Antibody Fv edits at an acidic site on a DNA-packaging protein

The site on this DNA-packaging protein poses a problem of mixed chemistry: its helices and loops are rich in carboxylates, yet lysines and aliphatic side chains lie among them. An antibody Fv must cover this surface while compensating for the water it strips from charged groups. All structures, and the direction of every change in binding, come from computation and have not been checked by experiment.

Target sequence: MLDSIKAYLRIDGDQDDGLLSLLIESAKAYLRNAGVDESEKHLYKLAVIMIVTHWYENREQVTGSTPRNLPLGIKSIILQMGLGE

Starting Fv: VH: QVQLVQSGAEVKKPGASVKVSCKAFGYTFTSGRVHWVRQAPGQGLEWVGWIRPKDGKTKYAQKFQGRVTMTRDTSISTAYMELSRLRSDDTAVYYCARGKSEDSTYFFAVWGQGTMVTVSS VL: DIQMTQSPSSVSASVGDRVTIACRASQDIGRMLNWYQQRPGKAPQLLIYANNLLQSGVPSRFSGSGSGTDFTLTINSLQPEDFATYYCQQFDKSPLTFGGGTKLEIK

Here is the predicted structure of the unmutated complex.
Amino acid sequence: MLDSIKAYLRIDGDQDDGLLSLLIESAKAYLRNAGVDESEKHLYKLAVIMIVTHWYENREQVTGSTPRNLPLGIKSIILQMGLGE
Amino acid sequence: QVQLVQSGAEVKKPGASVKVSCKAFGYTFTSGRVHWVRQAPGQGLEWVGWIRPKDGKTKYAQKFQGRVTMTRDTSISTAYMELSRLRSDDTAVYYCARGKSEDSTYFFAVWGQGTMVTVSS
Amino acid sequence: DIQMTQSPSSVSASVGDRVTIACRASQDIGRMLNWYQQRPGKAPQLLIYANNLLQSGVPSRFSGSGSGTDFTLTINSLQPEDFATYYCQQFDKSPLTFGGGTKLEIK
Repeated sequence: MLDSIKAYLRIDGDQDDGLLSLLIESAKAYLRNAGVDESEKHLYKLAVIMIVTHWYENREQVTGSTPRNLPLGIKSIILQMGLGE
Repeated sequence: QVQLVQSGAEVKKPGASVKVSCKAFGYTFTSGRVHWVRQAPGQGLEWVGWIRPKDGKTKYAQKFQGRVTMTRDTSISTAYMELSRLRSDDTAVYYCARGKSEDSTYFFAVWGQGTMVTVSS
Repeated sequence: DIQMTQSPSSVSASVGDRVTIACRASQDIGRMLNWYQQRPGKAPQLLIYANNLLQSGVPSRFSGSGSGTDFTLTINSLQPEDFATYYCQQFDKSPLTFGGGTKLEIK
């Protein structure tokens, strides 16, 4: 997923690999706290990508604190995953 | 289970080269990166670099640039680290390590058992 | 390169004690810090990642805190299996660097 996110964001170097790894784990923790367990499902991976790309574009928000803003539509995607049977 | 199994101990003379292998089990070898970390006897941990098996891209700590070469053979899920022009202060246990997942490459959750490389005249 | 300084270099403690281990980065690394445990003759094991997230299988008596340049690993109610060497590791910038280690010994 790290390399996919870098391709999506058009990041060619590895200088932000640490920050992106932190953001990925923060997004997974956020989803877990919202009742969505980690999985290989495409929708889960999409949710992580959406959160991480949003936080990365607003990365001044992640210095020393938990990111607070979420992309539009993420709550709907989280609800859809939580309602699966 | 996810597992990394390394080649056996090596004894080398100064000026020689050593190639350590790290065979991956229980995960898709081409996902993520394989890192190499060494530990001199009684000392702390030192990161050497990583290889990405998917395309063979590497990153080396500057201290090792020019002396280390990391390669892989995806057909046998094996990563290699070769260190040349060995010096006595290269004596260490060399570990391969994998991140917690392909997404979390710097969180070394899986380690090989280590390969002792002794450089002595 | 980011220098990681651990203190103390060693500590003696008894089973049941609360132990704290400090790690300081030479520059602000946010929360981009991991902790490892290494028992004698074994490979390191990931203990805490991203400052305060417990690795699977790690007991809740371990916790991490801090941000920026100053970080702390805390072990509440020390157990016999906790006597090991502990390393911090930054993952903000390449090259990845580790602290010098803190050896936790039985008193």

HC and LC denote the antibody's heavy and light chains, each numbered sequentially. In the starting model, HC R33, R52 and K59 form salt bridges within the target's D3, D14 and D17 cluster. From CDR-H3, HC D103 pairs with target K28 and HC F107 lies against target S21 and E25, while LC M32 and F91 cover target G18 and L22. Each design is compared with the baseline, the best design so far.

HC E102D/LC G30R is predicted to be tolerated, ranking about level with the baseline. In CDR-H3, the glutamate grazes target M1 and L2, whereas the shorter aspartate holds no lasting contact. The CDR-L1 arginine reaches target T63, which glycine does not, but the pair brings no net benefit and is not kept.

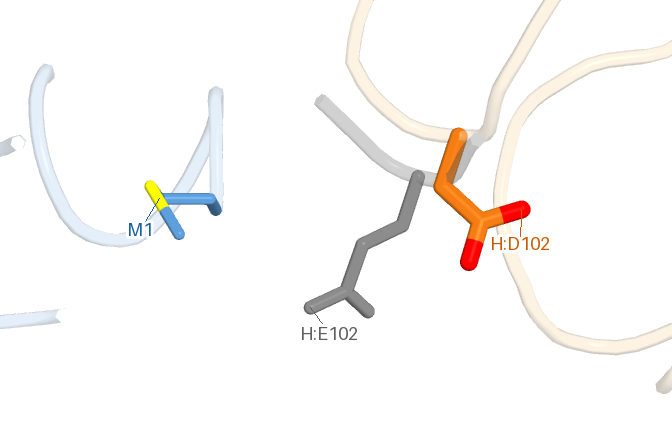
HC E102D near target M1, with the old side chain in gray, the new one in orange and the target in blue. Here and below, any dashes link polar atoms that lie close in one sampled model; some don't hold up in repeat predictions, and the text doesn't count them.

LC R31L/M32V is predicted to weaken binding. In the baseline's CDR-L1, R31 skims target L22, S26, G64 and S65, and M32 rests on target G18, L19 and L22. The edited Fv cannot be placed reliably, so neither edit can be singled out.

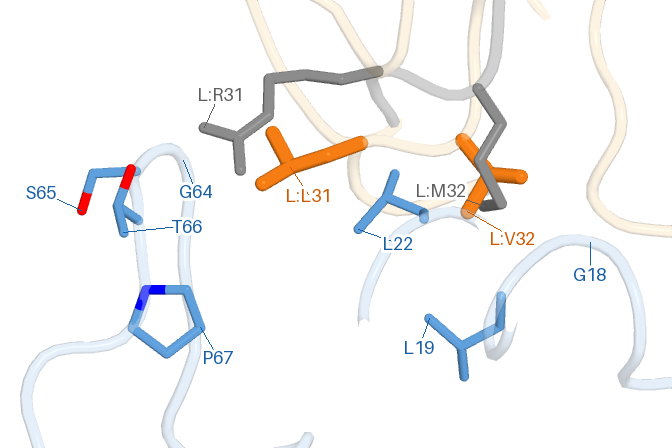
LC R31L/M32V beside target G18, L19, L22 and G64 to P67.

With HC R33K/LC R31Y, predicted affinity is essentially unchanged, and the baseline stands. The CDR-H1 lysine keeps the arginine's salt bridge to target D17 but not to D3, and the bridges from HC R52 to target D3 and HC D103 to target K28 also disappear. The tyrosine settles against target L22 and T63 to S65, so added packing may offset the lost charge pairs.

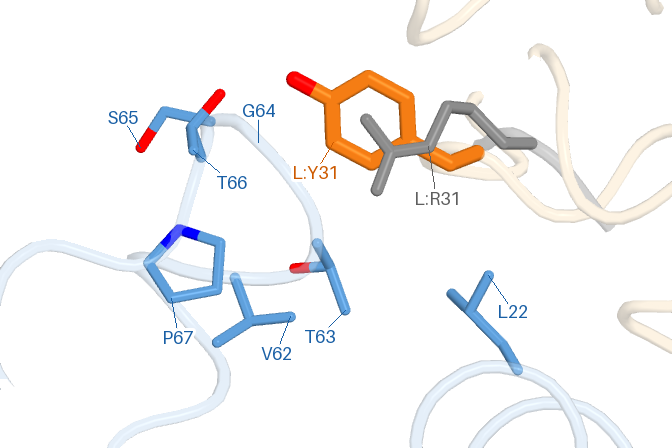
LC R31Y with target L22 and V62 to P67.

LC R31N/M32R ranks worse. The design yields no dependable bound structure, but placing a charge where methionine meets target L19 and L22 is a plausible cost. A contribution from the asparagine cannot be excluded.

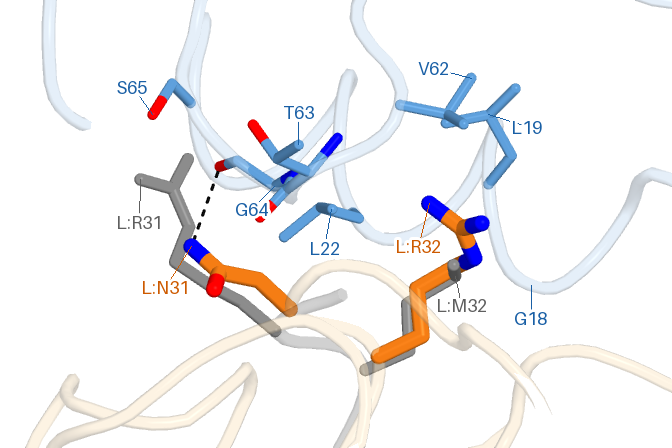
LC R31N/M32R near target G18, L19, L22 and V62 to S65.

LC G30R alone is predicted to be tolerated, without earning a place in the baseline. Where glycine has no partner, arginine only brushes target L19, and LC M32 loses its packing against target L22.

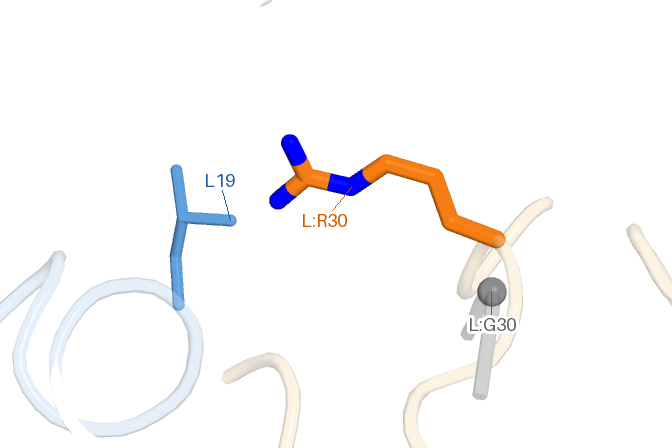
LC G30R beside target L19.

HC K54R leaves predicted affinity about the same and is not retained. Neither side chain at this CDR-H2 position engages the target consistently, so exchanging one cation for another presumably has little to act on.

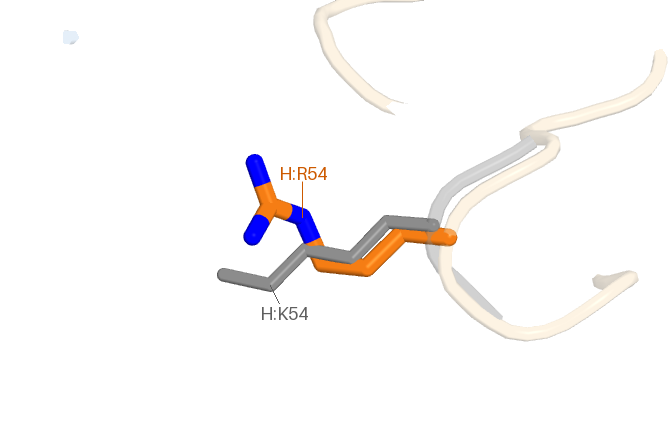
HC K54R, with no target residue near enough to be drawn.

HC F107K ranks alongside the baseline and does not replace it. The CDR-H3 ring's packing against target S21 and E25 gives way to a salt bridge with E25. The trade appears even, perhaps because pairing charges carries a desolvation cost.

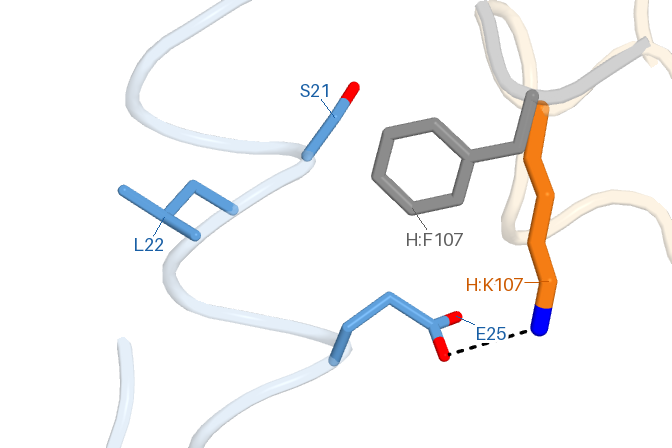
HC F107K with target S21, L22 and E25.

HC K59N is predicted to be tolerated, and the baseline stays. This CDR-H2 lysine both lies against target D14 and pairs with its charge, while asparagine does neither. Nearby HC K57 takes over the salt bridge, which probably cushions the loss.

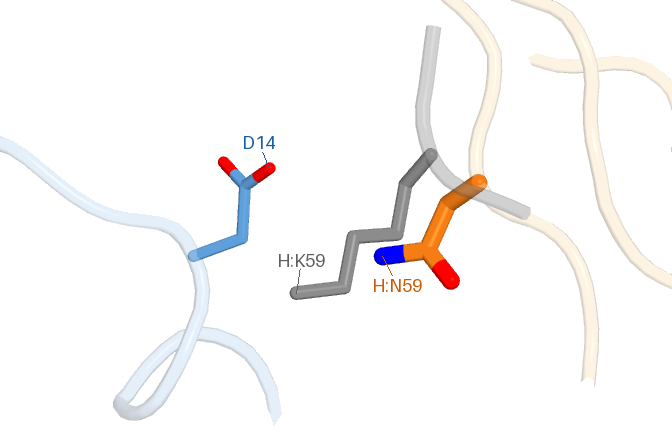
HC K59N near target D14.

Predicted affinity falls with LC M32V/Y49T. The edits replace the methionine over target G18, L19 and L22 and the framework tyrosine against target E25. Short, beta-branched side chains may fit these places poorly, although no trustworthy model of the new complex is available to show it.

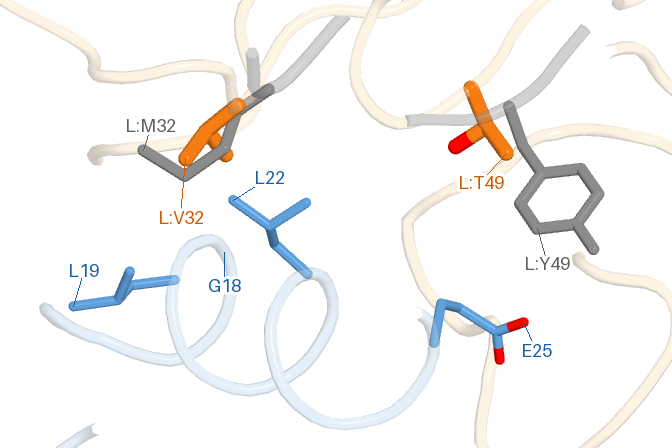
LC M32V/Y49T with target G18, L19, L22 and E25.

HC D103Q/S104Q is predicted to be severely damaging. In the baseline, HC D103 pairs with target K28, hydrogen-bonds to the backbone of M1 and packs against M1 and I24, while HC S104 hydrogen-bonds to target E25. The new arrangement is uncertain, but removing the charge and lengthening both side chains probably disrupts this closely fitted part of CDR-H3.

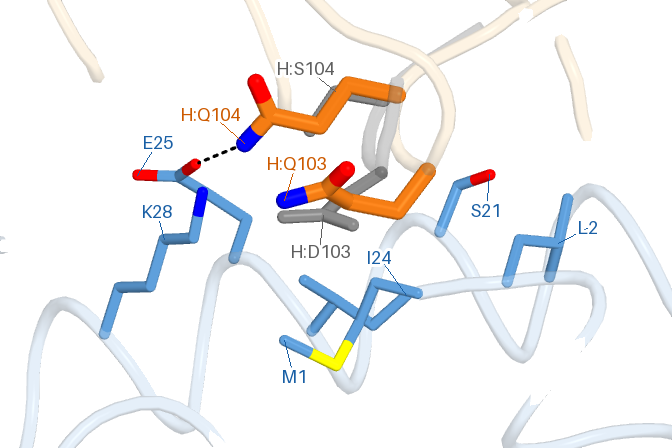
HC D103Q/S104Q among target M1, L2, S21, I24, E25 and K28.

LC M32F/K93S ranks worse. LC K93, in CDR-L3, has no persistent contact to lose, which suggests that a rigid ring fits poorly where methionine meets target G18, L19 and L22. The inference is tentative, since the edits come together and the complex cannot be modelled with confidence.

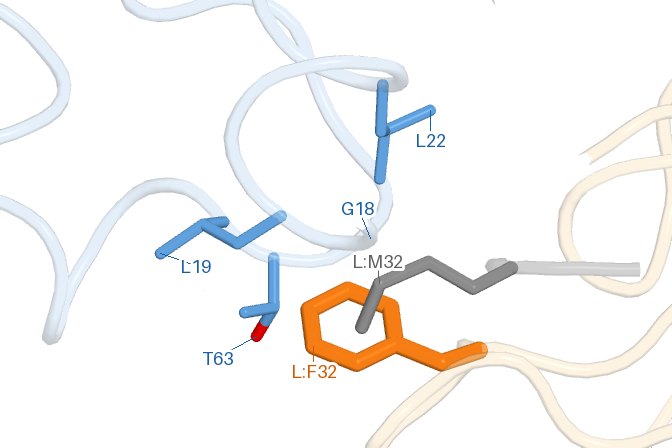
LC M32F beside target G18, L19, L22 and T63.

HC E102D alone is predicted to strengthen binding and becomes the baseline. The contacts do not readily explain why: the aspartate gives up glancing contact with target M1 and L2 and sits near the like charge of E38. Elsewhere, LC L53 gains packing against target E25, and HC D103 loses it against target I24. The same edit brings no gain when paired with LC G30R, so effects need not add.

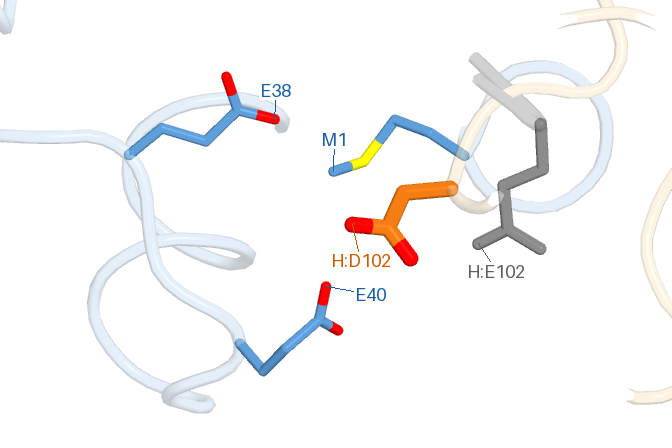
HC E102D with target M1, E38 and E40.

With HC V34A/F107Y, predicted affinity rises, and both edits are carried forward. Tyrosine preserves the ring's packing against target E25 and adds a hydrogen bond to the backbone of S21, combining nonpolar and polar contact. HC D102 also now bonds to the backbone of target M1 and L2 and lies against L2. HC position 34, in CDR-H1, makes no stable contact before or after, but an indirect contribution remains possible.

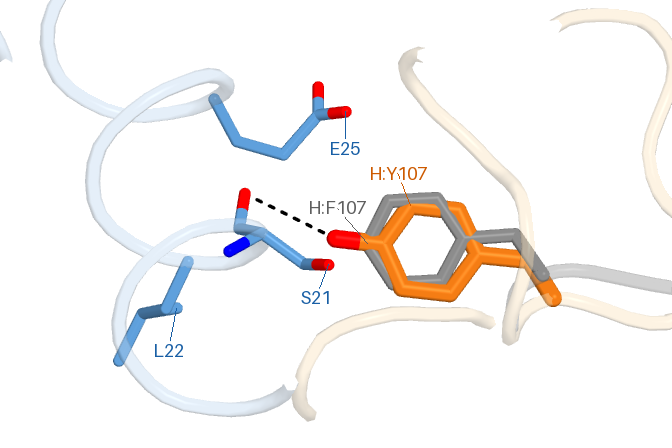
HC F107Y near target S21, L22 and E25.

HC Y106R/LC L53K ranks far worse. In CDR-H3, tyrosine packs against and hydrogen-bonds to target D17; arginine keeps the packing, forms a salt bridge there and bonds to the backbone of D14. However, the CDR-L2 lysine loses the leucine's contact with target E25, and HC D102 releases target M1 and L2. These losses apparently outweigh the gains, which include contacts from HC Y107 to target E25 and LC M32 to target L19.

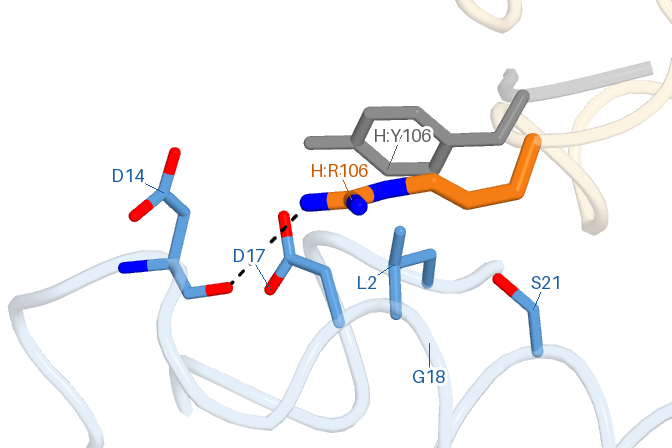
HC Y106R with target L2, D14, D17, G18 and S21.

HC D103L/Y106R is predicted to weaken binding sharply. Leucine cannot reproduce the aspartate's salt bridge to target K28, and the aromatic ring against target D17 is removed again. Either change could be responsible, as no reliable binding geometry emerges.

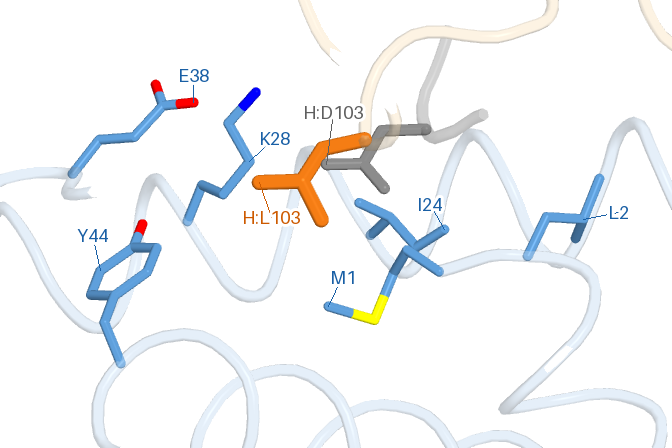
HC D103L among target M1, L2, I24, K28, E38 and Y44.

HC T105S/LC M32A is predicted to be advantageous and is adopted. In CDR-H3, serine only grazes target L2, as threonine does, while the alanine retains just a trace of methionine's contact with target L22 and none with G18. The gains lie elsewhere: LC F91 packs against target L22, HC R52 against target D3, and HC Y107 hydrogen-bonds to target E25, although LC Y49 leaves that glutamate. Smaller side chains may let their neighbors seat more closely.

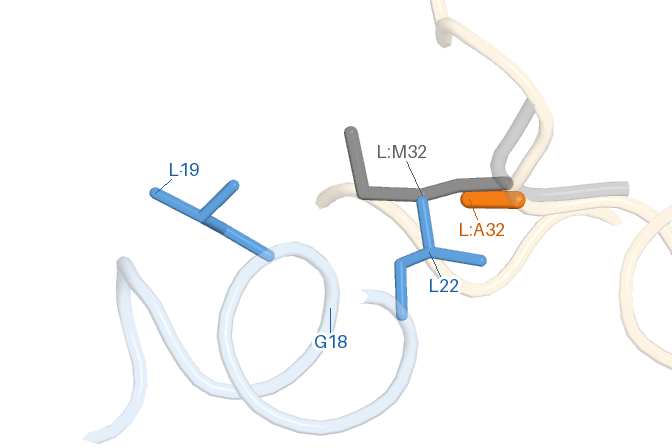
LC M32A beside target G18, L19 and L22.

This last design is the best overall, carrying HC V34A/E102D/T105S/F107Y and LC M32A. It ranks far better than the starting Fv, and its interface is predicted with moderate confidence.

Final Fv: VH: QVQLVQSGAEVKKPGASVKVSCKAFGYTFTSGRAHWVRQAPGQGLEWVGWIRPKDGKTKYAQKFQGRVTMTRDTSISTAYMELSRLRSDDTAVYYCARGKSDDSSYYFAVWGQGTMVTVSS VL: DIQMTQSPSSVSASVGDRVTIACRASQDIGRALNWYQQRPGKAPQLLIYANNLLQSGVPSRFSGSGSGTDFTLTINSLQPEDFATYYCQQFDKSPLTFGGGTKLEIK

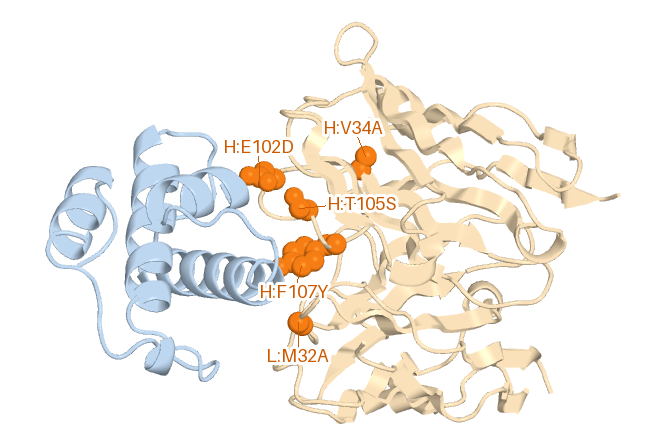
The final complex, with the target in pale blue, the Fv in pale orange and side chains that differ from the start as orange spheres.

The predictions favor an interface centered on CDR-H3, with short acids at HC 102 and 103 to engage the target's N-terminal backbone and K28, and tyrosines at HC 106 and 107 to combine packing with hydrogen bonds at target D17, S21 and E25. Basic HC R33, R52 and K59 complement target D3, D14 and D17, although individual salt bridges appear replaceable. Nonpolar LC F91 covers target G18 and L22, and LC L53 rests against target E25.

At LC 32, the predictions favor alanine, at least alongside HC T105S, whereas designs carrying valine, arginine or phenylalanine rank worse, always with a second edit. The largest predicted losses come from paired edits that replace HC D103 or Y106, making these the changes to avoid first. Despite the site's acidity, no design that adds positive charge improves predicted affinity.